Researcher: One arginine of our target, the transcriptional regulatory protein TdiR, meets both an aromatic ring and an acidic side chain of a 67-residue minibinder.

The target sequence is: MRPIAIIDDDIAVRDALTLLFETRGWPAITFESAENFLQEAEAVDFSCLVIDVRMTGMSGLELFTRIKQTEYLPPVIFLTGHGDVAMAVAAVKEGAADFLEKPCDNRVLVGKIQTYLDQDQAQRGEWEARQSLSDQLDNLTPREREVLRELLAGKLNKQIADTLTISIKTVEVHRARIYTKLRVRSAVELAALLKDVPLTAISGKN

The starting binder is: MKEEERIKKAIERIKKKLIKLYKELKELIKSGDNSEDSRKKIRTLKKKIFYLRSALEFFVEEWKEIQ

Computed backbone of the complex, before any changes:
């Protein structure tokens, strides 16, 4: 299990949250500042990030702005003091998973952490699967990519042959090679495999 | 049973930490030092005690629920 990151400049909060999470069987790593986190860690290495909104130096919101540019962002939960609700709502609109006002009820906090750990596991699995498909697509030749794009655009073999100025038999051979490389056995399996893949990801032109 | 053991150990650790922190707080207050450094230490200790008491209450309730 990937650890939870705790980013808070208050040692009392860091120690209490670490004890709470580790007693639940959730490993945790603490950071005393946003700068400390940025120097030593990457957000993708954590199952969830718990970030204090107001910290000395860089704020939790500034940290979030920097880390949300990653390809995969684990769930982020802000801990907010009194009077910071508007900032926390804005952070959720910008892609944070949630916020909690300090001091928070430990039952509420533990329940939310469990939810977001489950969410990370699911979302990360989907993200990792897409990366593996990207590798399979990279194994296609430029000509096979051209044929695949035409297939996904709904063209018949005759139309593909005309568009690419090749024979229908050559189209059929390329289709067979695509099926082998992508490990699919039918047009239905191919469509299911690529249903969420944009045509730009297949292009590979140049 | 691993969860039950972790809860028991957490309760014992928290109680020991609280005893130490209450003793430290009592010593600072008894000293009568009104310096900024002393006031800051007292605030930090009170905050540590607050969060540890909250964690203790949570684990005591979890312990009762598994009995």
């Amino acid at each position: 299990m990937r650890p939870i990151a705790i980013i808070d400049d208050d040692i009392a909060v860091r120690d209490a949250l670490t004890l709470l999470f580790e007693t639940r069987g959730w490993p945790a790593i603490t950071f005393e500042s946003a700068e400390n986190f940025l120097q030593e860690a990457e957000a993708v290495d954590f199952s969830c990030l718990v970030i204090d909104v107001r910290m000395t130096g860089m704020s939790g919101l500034e940290l979030f702005t920097r880390i949300k540019q990653t390809e995969y962002l684990p769930p982020v939960i802000f801990l907010t003091g009194h009077g910071d609700v508007a900032m926390a709502v804005a952070a959720v609109k910008e892609g944070a998973a949630d916020f909690l006002e300090k001091p928070c009820d430990n039952r509420v906090l533990v329940g939310k952490i469990q939810t977001y750990l489950d969410q990370d596991q699911a979302q990360r699995g989907e993200w990792e699967a897409r990366q593996s498909l990207s590798d399979q697509l990279d194994n296609l030749t430029p000509r096979e990519r051209e044929v695949l794009r035409e297939l996904l655009a709904g063209k018949l073999n005759k139309q593909i042959a005309d568009t690419l100025t090749i024979s229908i038999k050559t189209v059929e051979v390329h289709r067979a090679r695509i099926y082998t490389k992508l490990r699919v056995r039918s047009a239905v399996e191919l469509a299911a495999l690529l249903k969420d893949v944009p045509l730009t990801a297949i292009s590979g032109k140049n | 049973m691993k969860e039950e053991e972790r809860i028991k150990k957490a309760i014992e650790r928290i109680k020991k930490k609280l005893i130490k922190l209450y003793k430290e707080l009592k010593e600072l207050i008894k000293s009568g030092d009104n310096s900024e450094d002393s006031r800051k230490k007292i605030r930090t200790l009170k905050k540590k005690i607050f969060y540890l008491r909250s964690a203790l209450e949570f684990f005591v309730e979890e312990w009762k629920e598994i009995q």

How do they fit together?

Modeller: Every structure and binding outcome here comes from computation, not measurement. That arginine is Arg107. The binder's second helix pairs Glu65 with it and sets Phe58 against it, while Lys47 and Glu62 form salt bridges with target Asp10 and Arg24. The first helix rests on target Leu19 and Thr23. Each step modifies the best design so far, the parent sequence.

Researcher: Is complex formation favoured or disfavoured by Lys48Phe?

Modeller: Disfavoured, by prediction. Lys48, on the binder's second helix, lies against target Ala12. With a rigid ring replacing that flexible, charged chain, the binder has no reliable placement, so contacts cannot explain the loss. The parent sequence stays.

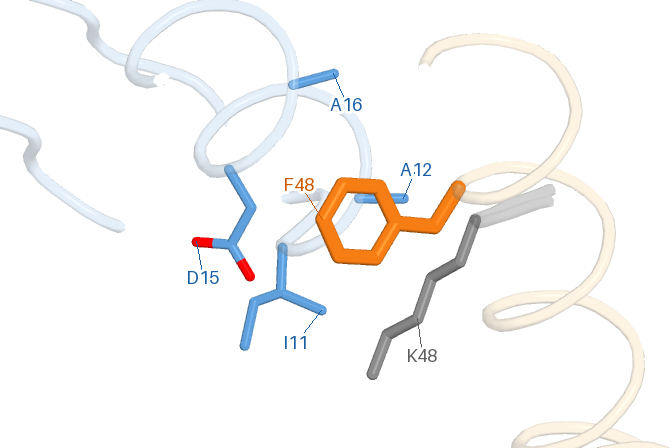
Lys48Phe is shown with the old side chain gray, the new one orange, and target Ile11, Ala12, Asp15 and Ala16 blue. In every panel, a dashed line is a polar contact in that particular model; only those that persist from model to model count as bonds in the text.

Researcher: Is the Ala10Val variant predicted to be the better binder?

Modeller: No, predicted far worse, and it is dropped. Ala10, on the binder's first helix, nestles against target Thr23, whereas the valine variant finds no convincing fit. A branched side chain may need more room than this spot offers.

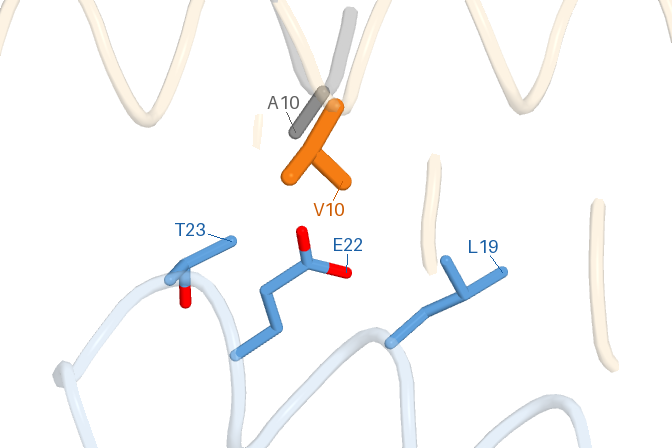
Ala10Val is shown with target Leu19, Glu22 and Thr23.

Researcher: Is Lys47Ala likely to harm binding?

Modeller: Yes, it is predicted to be harmful, so Lys47 stays. The lysine pairs with target Asp10 and touches Ala12. Alanine cannot supply that charge or reach, which plausibly explains why the modelled complex becomes uncertain.

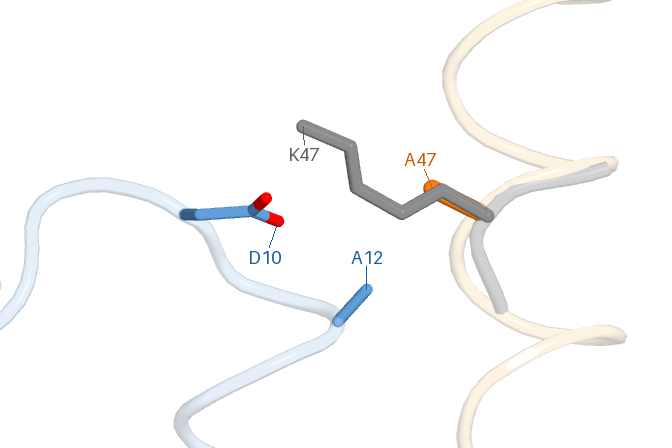
Lys47Ala is shown with target Asp10 and Ala12.

Researcher: Would you classify Ala10Phe as affinity-enhancing, affinity-reducing or neutral?

Modeller: Strongly affinity-reducing in the prediction, and not retained. A bulky ring replaces the methyl group that meets target Thr23, and no dependable arrangement emerges. As with valine, crowding seems likely.

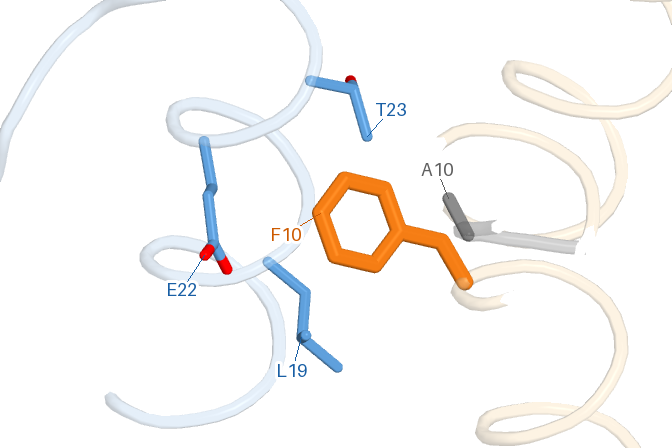
Ala10Phe is shown with target Leu19, Glu22 and Thr23.

Researcher: Does Ala10Val with Lys47Ala bind less well than the parent sequence?

Modeller: Yes, it is expected to bind far less well. The pair alters the contact with target Thr23 and removes the charge facing Asp10, leaving the docking unresolved. Each substitution is unfavourable alone, and neither rescues the other. Both are dropped.

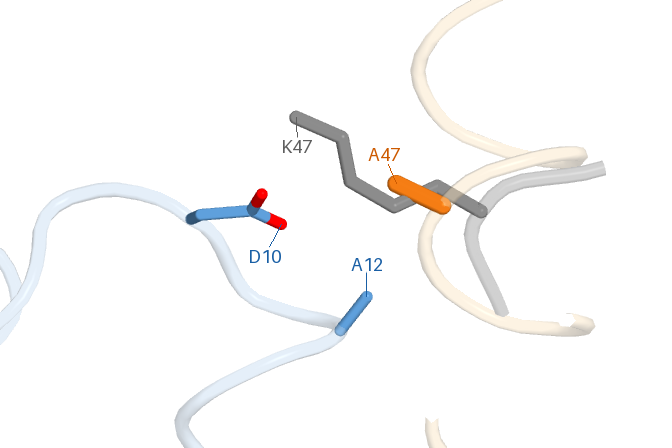
Lys47Ala, from this pair, is shown with target Asp10 and Ala12.

Researcher: Where does Tyr51Gln with Glu61Gln belong: stronger binder, weaker binder or no change?

Modeller: A much weaker predicted binder, so neither is kept. On the second helix, Tyr51 covers target Ala12, Val13 and Ala16, while Glu61 only grazes target Arg107. The variant cannot be placed reliably. Losing the ring over that nonpolar patch is a plausible cause, but the two effects are not separated.

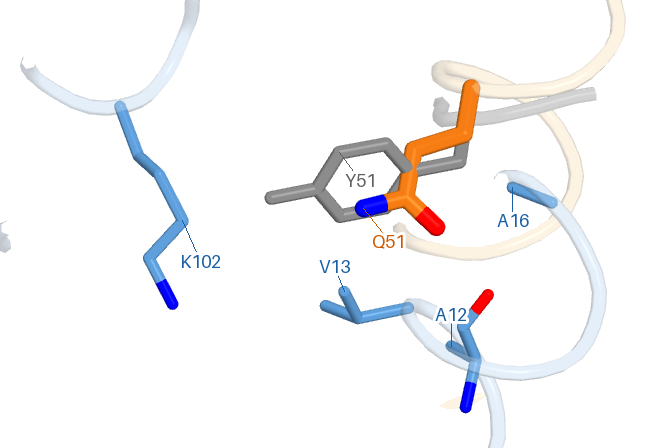
Tyr51Gln is shown with target Ala12, Val13, Ala16 and Lys102.

Researcher: Do Arg13Lys and Ser54Arg together favour or disfavour complex formation?

Modeller: They are predicted to favour it. On the second helix, Ser54 hydrogen-bonds through its backbone to target Asn106. The longer Arg54 lies along Pro103 in a target loop and hydrogen-bonds to the Cys104 backbone. On the first helix, Arg13 has no steady partner, while Lys13 brushes target Leu19. Binder Arg6 loses its hydrogen bond to the target's Thr23 backbone. The loop contacts may drive the gain, though neither substitution is isolated. Both enter the parent sequence.

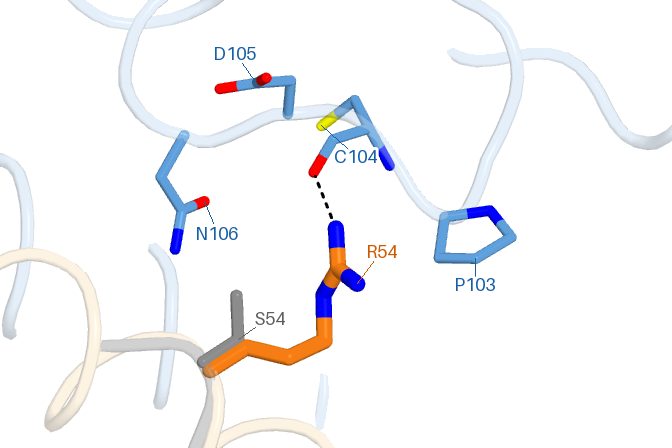
Ser54Arg is shown with target Pro103, Cys104, Asp105 and Asn106.

Researcher: On this parent sequence, is Lys48Phe predicted to be the better binder?

Modeller: No, predicted far worse, and it is discarded. The ring trades lysine's contact with target Ala12 for Asp15 and Ala16, and binder Lys13 settles against target Leu19. Removing a positive charge near an aspartate may cost more than the new packing returns.

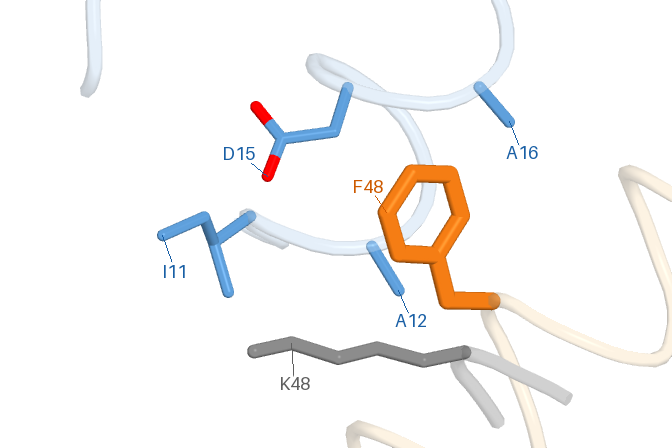
Lys48Phe is shown with target Ile11, Ala12, Asp15 and Ala16.

Researcher: Is Ala10Val likely to be harmful in this background?

Modeller: Yes, very harmful by prediction, so alanine remains. Its fit against target Thr23 again gives way to an uncertain complex, suggesting that Lys13 and Arg54 cannot offset extra bulk here.

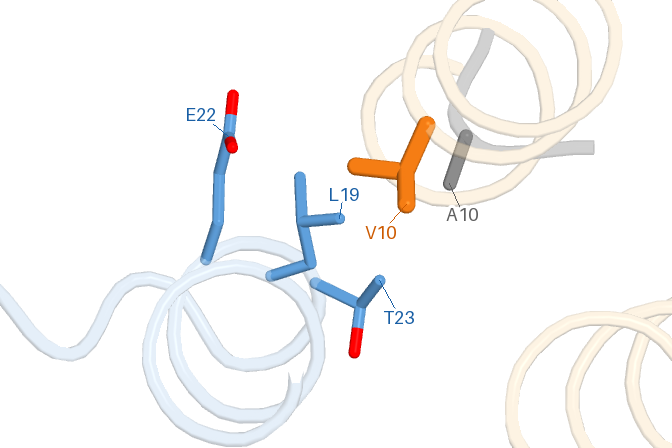
Ala10Val is shown beside target Leu19, Glu22 and Thr23.

Researcher: How would you classify the effect of Ala10Leu with Glu65Asp on affinity?

Modeller: As sharply affinity-reducing in the model, and neither carries forward. Leucine enlarges the side chain facing target Thr23, aspartate shortens the one paired with Arg107, and no trustworthy structure results. This fits crowding at binder position 10, although the aspartate's share is unknown.

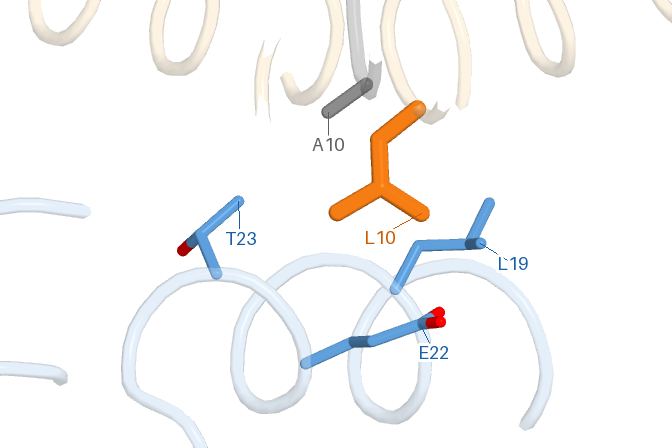
Ala10Leu is shown with target Leu19, Glu22 and Thr23.

Researcher: Does the Phe59Leu variant bind less well than the parent sequence?

Modeller: No, it is predicted to bind better and becomes the parent sequence. On the second helix, Phe59 touches target Leu20 and Thr23, whereas leucine keeps only Thr23. Binder Arg6 regains its hydrogen bond to Thr23 and meets target Gly25, and Lys13 packs against target Leu19. Meanwhile binder Ala10, Ile14 and Tyr51 lose contact with target Thr23, Leu19 and Ala16, respectively. The smaller hydrophobic side chain may let the helices seat differently.

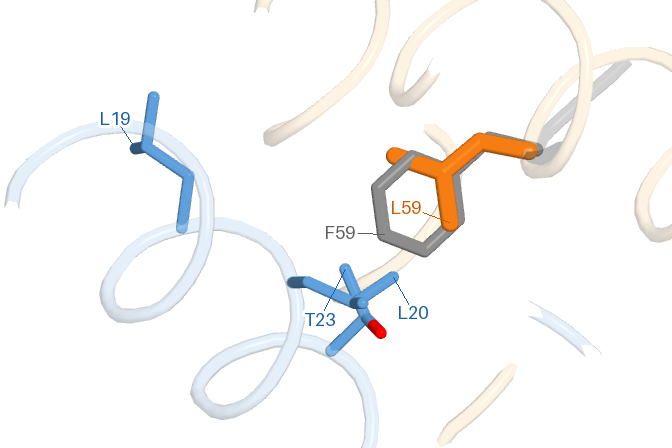
Phe59Leu is shown with target Leu19, Leu20 and Thr23.

Researcher: With Leu59 present, does Lys48Phe give a stronger binder, a weaker binder or no change?

Modeller: A weaker one, as computed, so Lys48 stays. The ring keeps target Ala12 and adds Asp15 and Ala16. Binder Tyr51 shifts from target Ala12 to Ala16 and Pro103, and Ala10 regains target Thr23. However, binder Arg6 loses its hydrogen bond and Lys17 leaves target Leu19. Extra local packing apparently need not improve the whole interface.

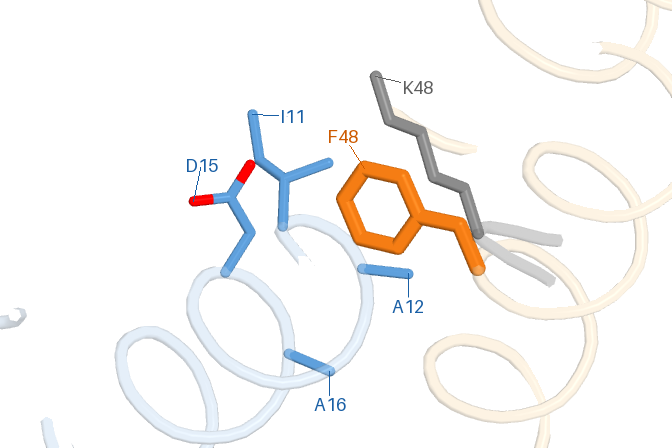
Lys48Phe is shown beside target Ile11, Ala12, Asp15 and Ala16.

Researcher: Is complex formation favoured or disfavoured by Tyr51Asn with Glu62Pro?

Modeller: Heavily disfavoured in the prediction, and both are dropped. The binder gives up the ring on target Ala12 and Val13 and the charge paired with Arg24, and its position becomes uncertain. Proline can also disrupt a helix, so either substitution could be responsible.

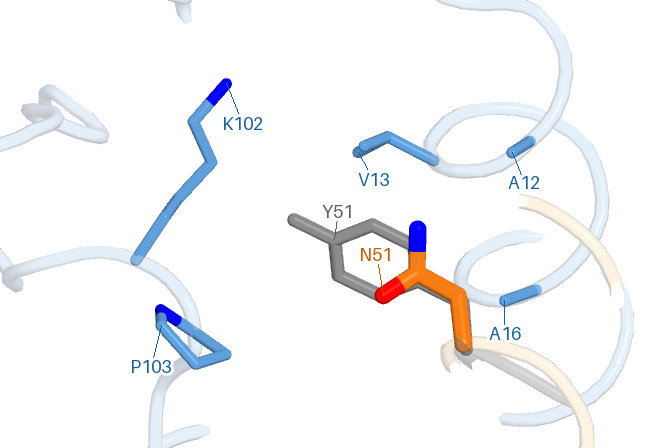
Tyr51Asn is shown laid onto the earlier design's pose, with target Ala12, Val13, Ala16, Lys102 and Pro103.

Researcher: Is the Glu65Asn variant predicted to be the better binder?

Modeller: No, predicted worse, so Glu65 stays. Its salt bridge with target Arg107 dwindles to a glancing touch from the shorter, neutral asparagine. Binder Lys47 gains packing against target Asp10, but Arg54 loses packing against target Pro103. The charge pair probably helps secure this end of the helix.

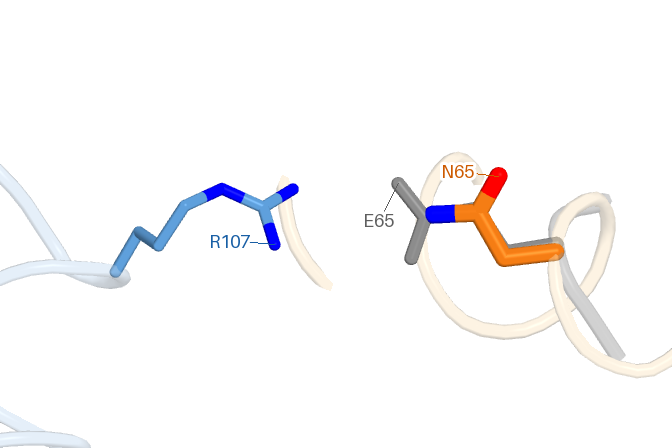
Glu65Asn is shown with target Arg107.

Researcher: Is Ala55Val likely to harm binding?

Modeller: No, it is predicted to be highly beneficial and joins the parent sequence. Ala55, on the second helix, only skims target Asn106. Valine reaches target Ala16 and Leu20, although binder Phe58 loses a contact with target Arg24. The added methyl groups seem to fill spare nonpolar space.

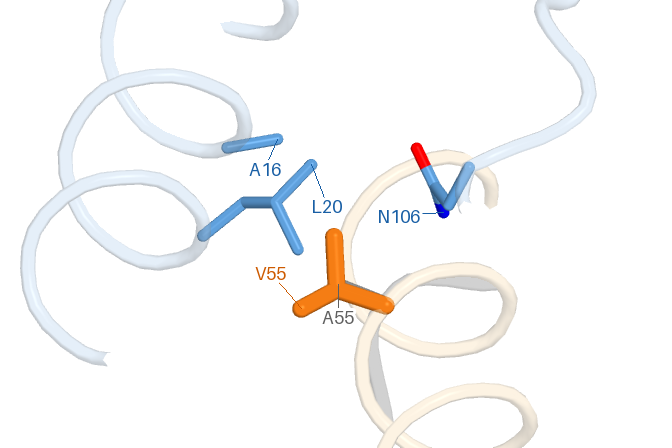
Ala55Val is shown with target Ala16, Leu20 and Asn106.

Researcher: Is Glu12Ile with Lys48Phe affinity-enhancing, affinity-reducing or neutral?

Modeller: About neutral by prediction, so the parent sequence stands. Binder position 12, on the first helix, has no lasting target contact either way. Phe48 keeps target Ala12 and adds Ile11 and Asp15, while binder Lys17 gains a salt bridge with Asp15. That bridge might compensate for the missing lysine, but this step cannot separate Glu12Ile from the changed background.

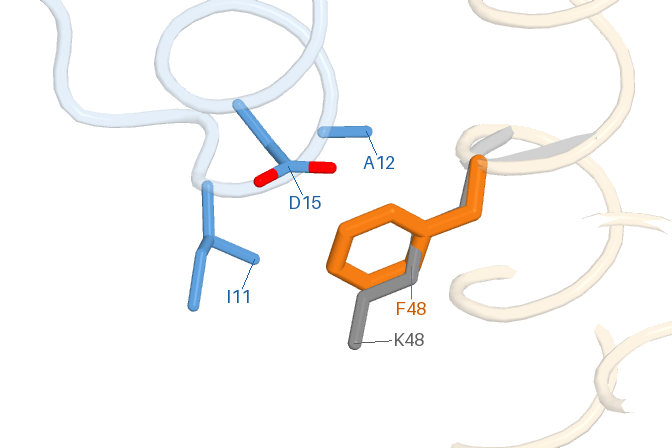
Lys48Phe is shown with target Ile11, Ala12 and Asp15.

Researcher: Which design is best overall?

Modeller: The one carrying Arg13Lys, Ser54Arg, Ala55Val and Phe59Leu, predicted to bind far better than the start.

Its sequence is: MKEEERIKKAIEKIKKKLIKLYKELKELIKSGDNSEDSRKKIRTLKKKIFYLRRVLEFLVEEWKEIQ

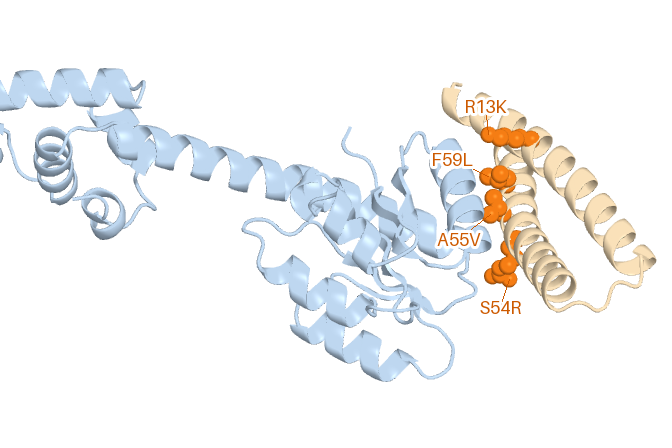
The whole final complex is shown with the target pale blue, the binder pale orange and the side chains that differ from the start as orange spheres.

Researcher: What does this target want from a binder?

Modeller: The predictions favour a hydrophobic centre with carefully sized side chains: Val55 against target Ala16 and Leu20, and leucine rather than phenylalanine at 59, against Thr23. Binder Phe50, Tyr51, Leu52 and Phe58 complete that surface, though none is varied alone.

Around it, they favour complementary charges, with Lys47, Glu62 and Glu65 facing target Asp10, Arg24 and Arg107. Single substitutions support Lys47 and Glu65. Long basic side chains also fit: Arg6 reaches the target's Thr23 backbone, Arg54 the loop at Pro103 and Cys104, and Lys13 target Leu19 and Glu22, the last two substitutions being supported only as a pair.

The predictions argue against enlarging binder Ala10, at least while Phe59 is present, and against phenylalanine at 48, which at best breaks even. Variants replacing Tyr51 with a smaller polar residue also fare badly, including one that puts proline in the helix.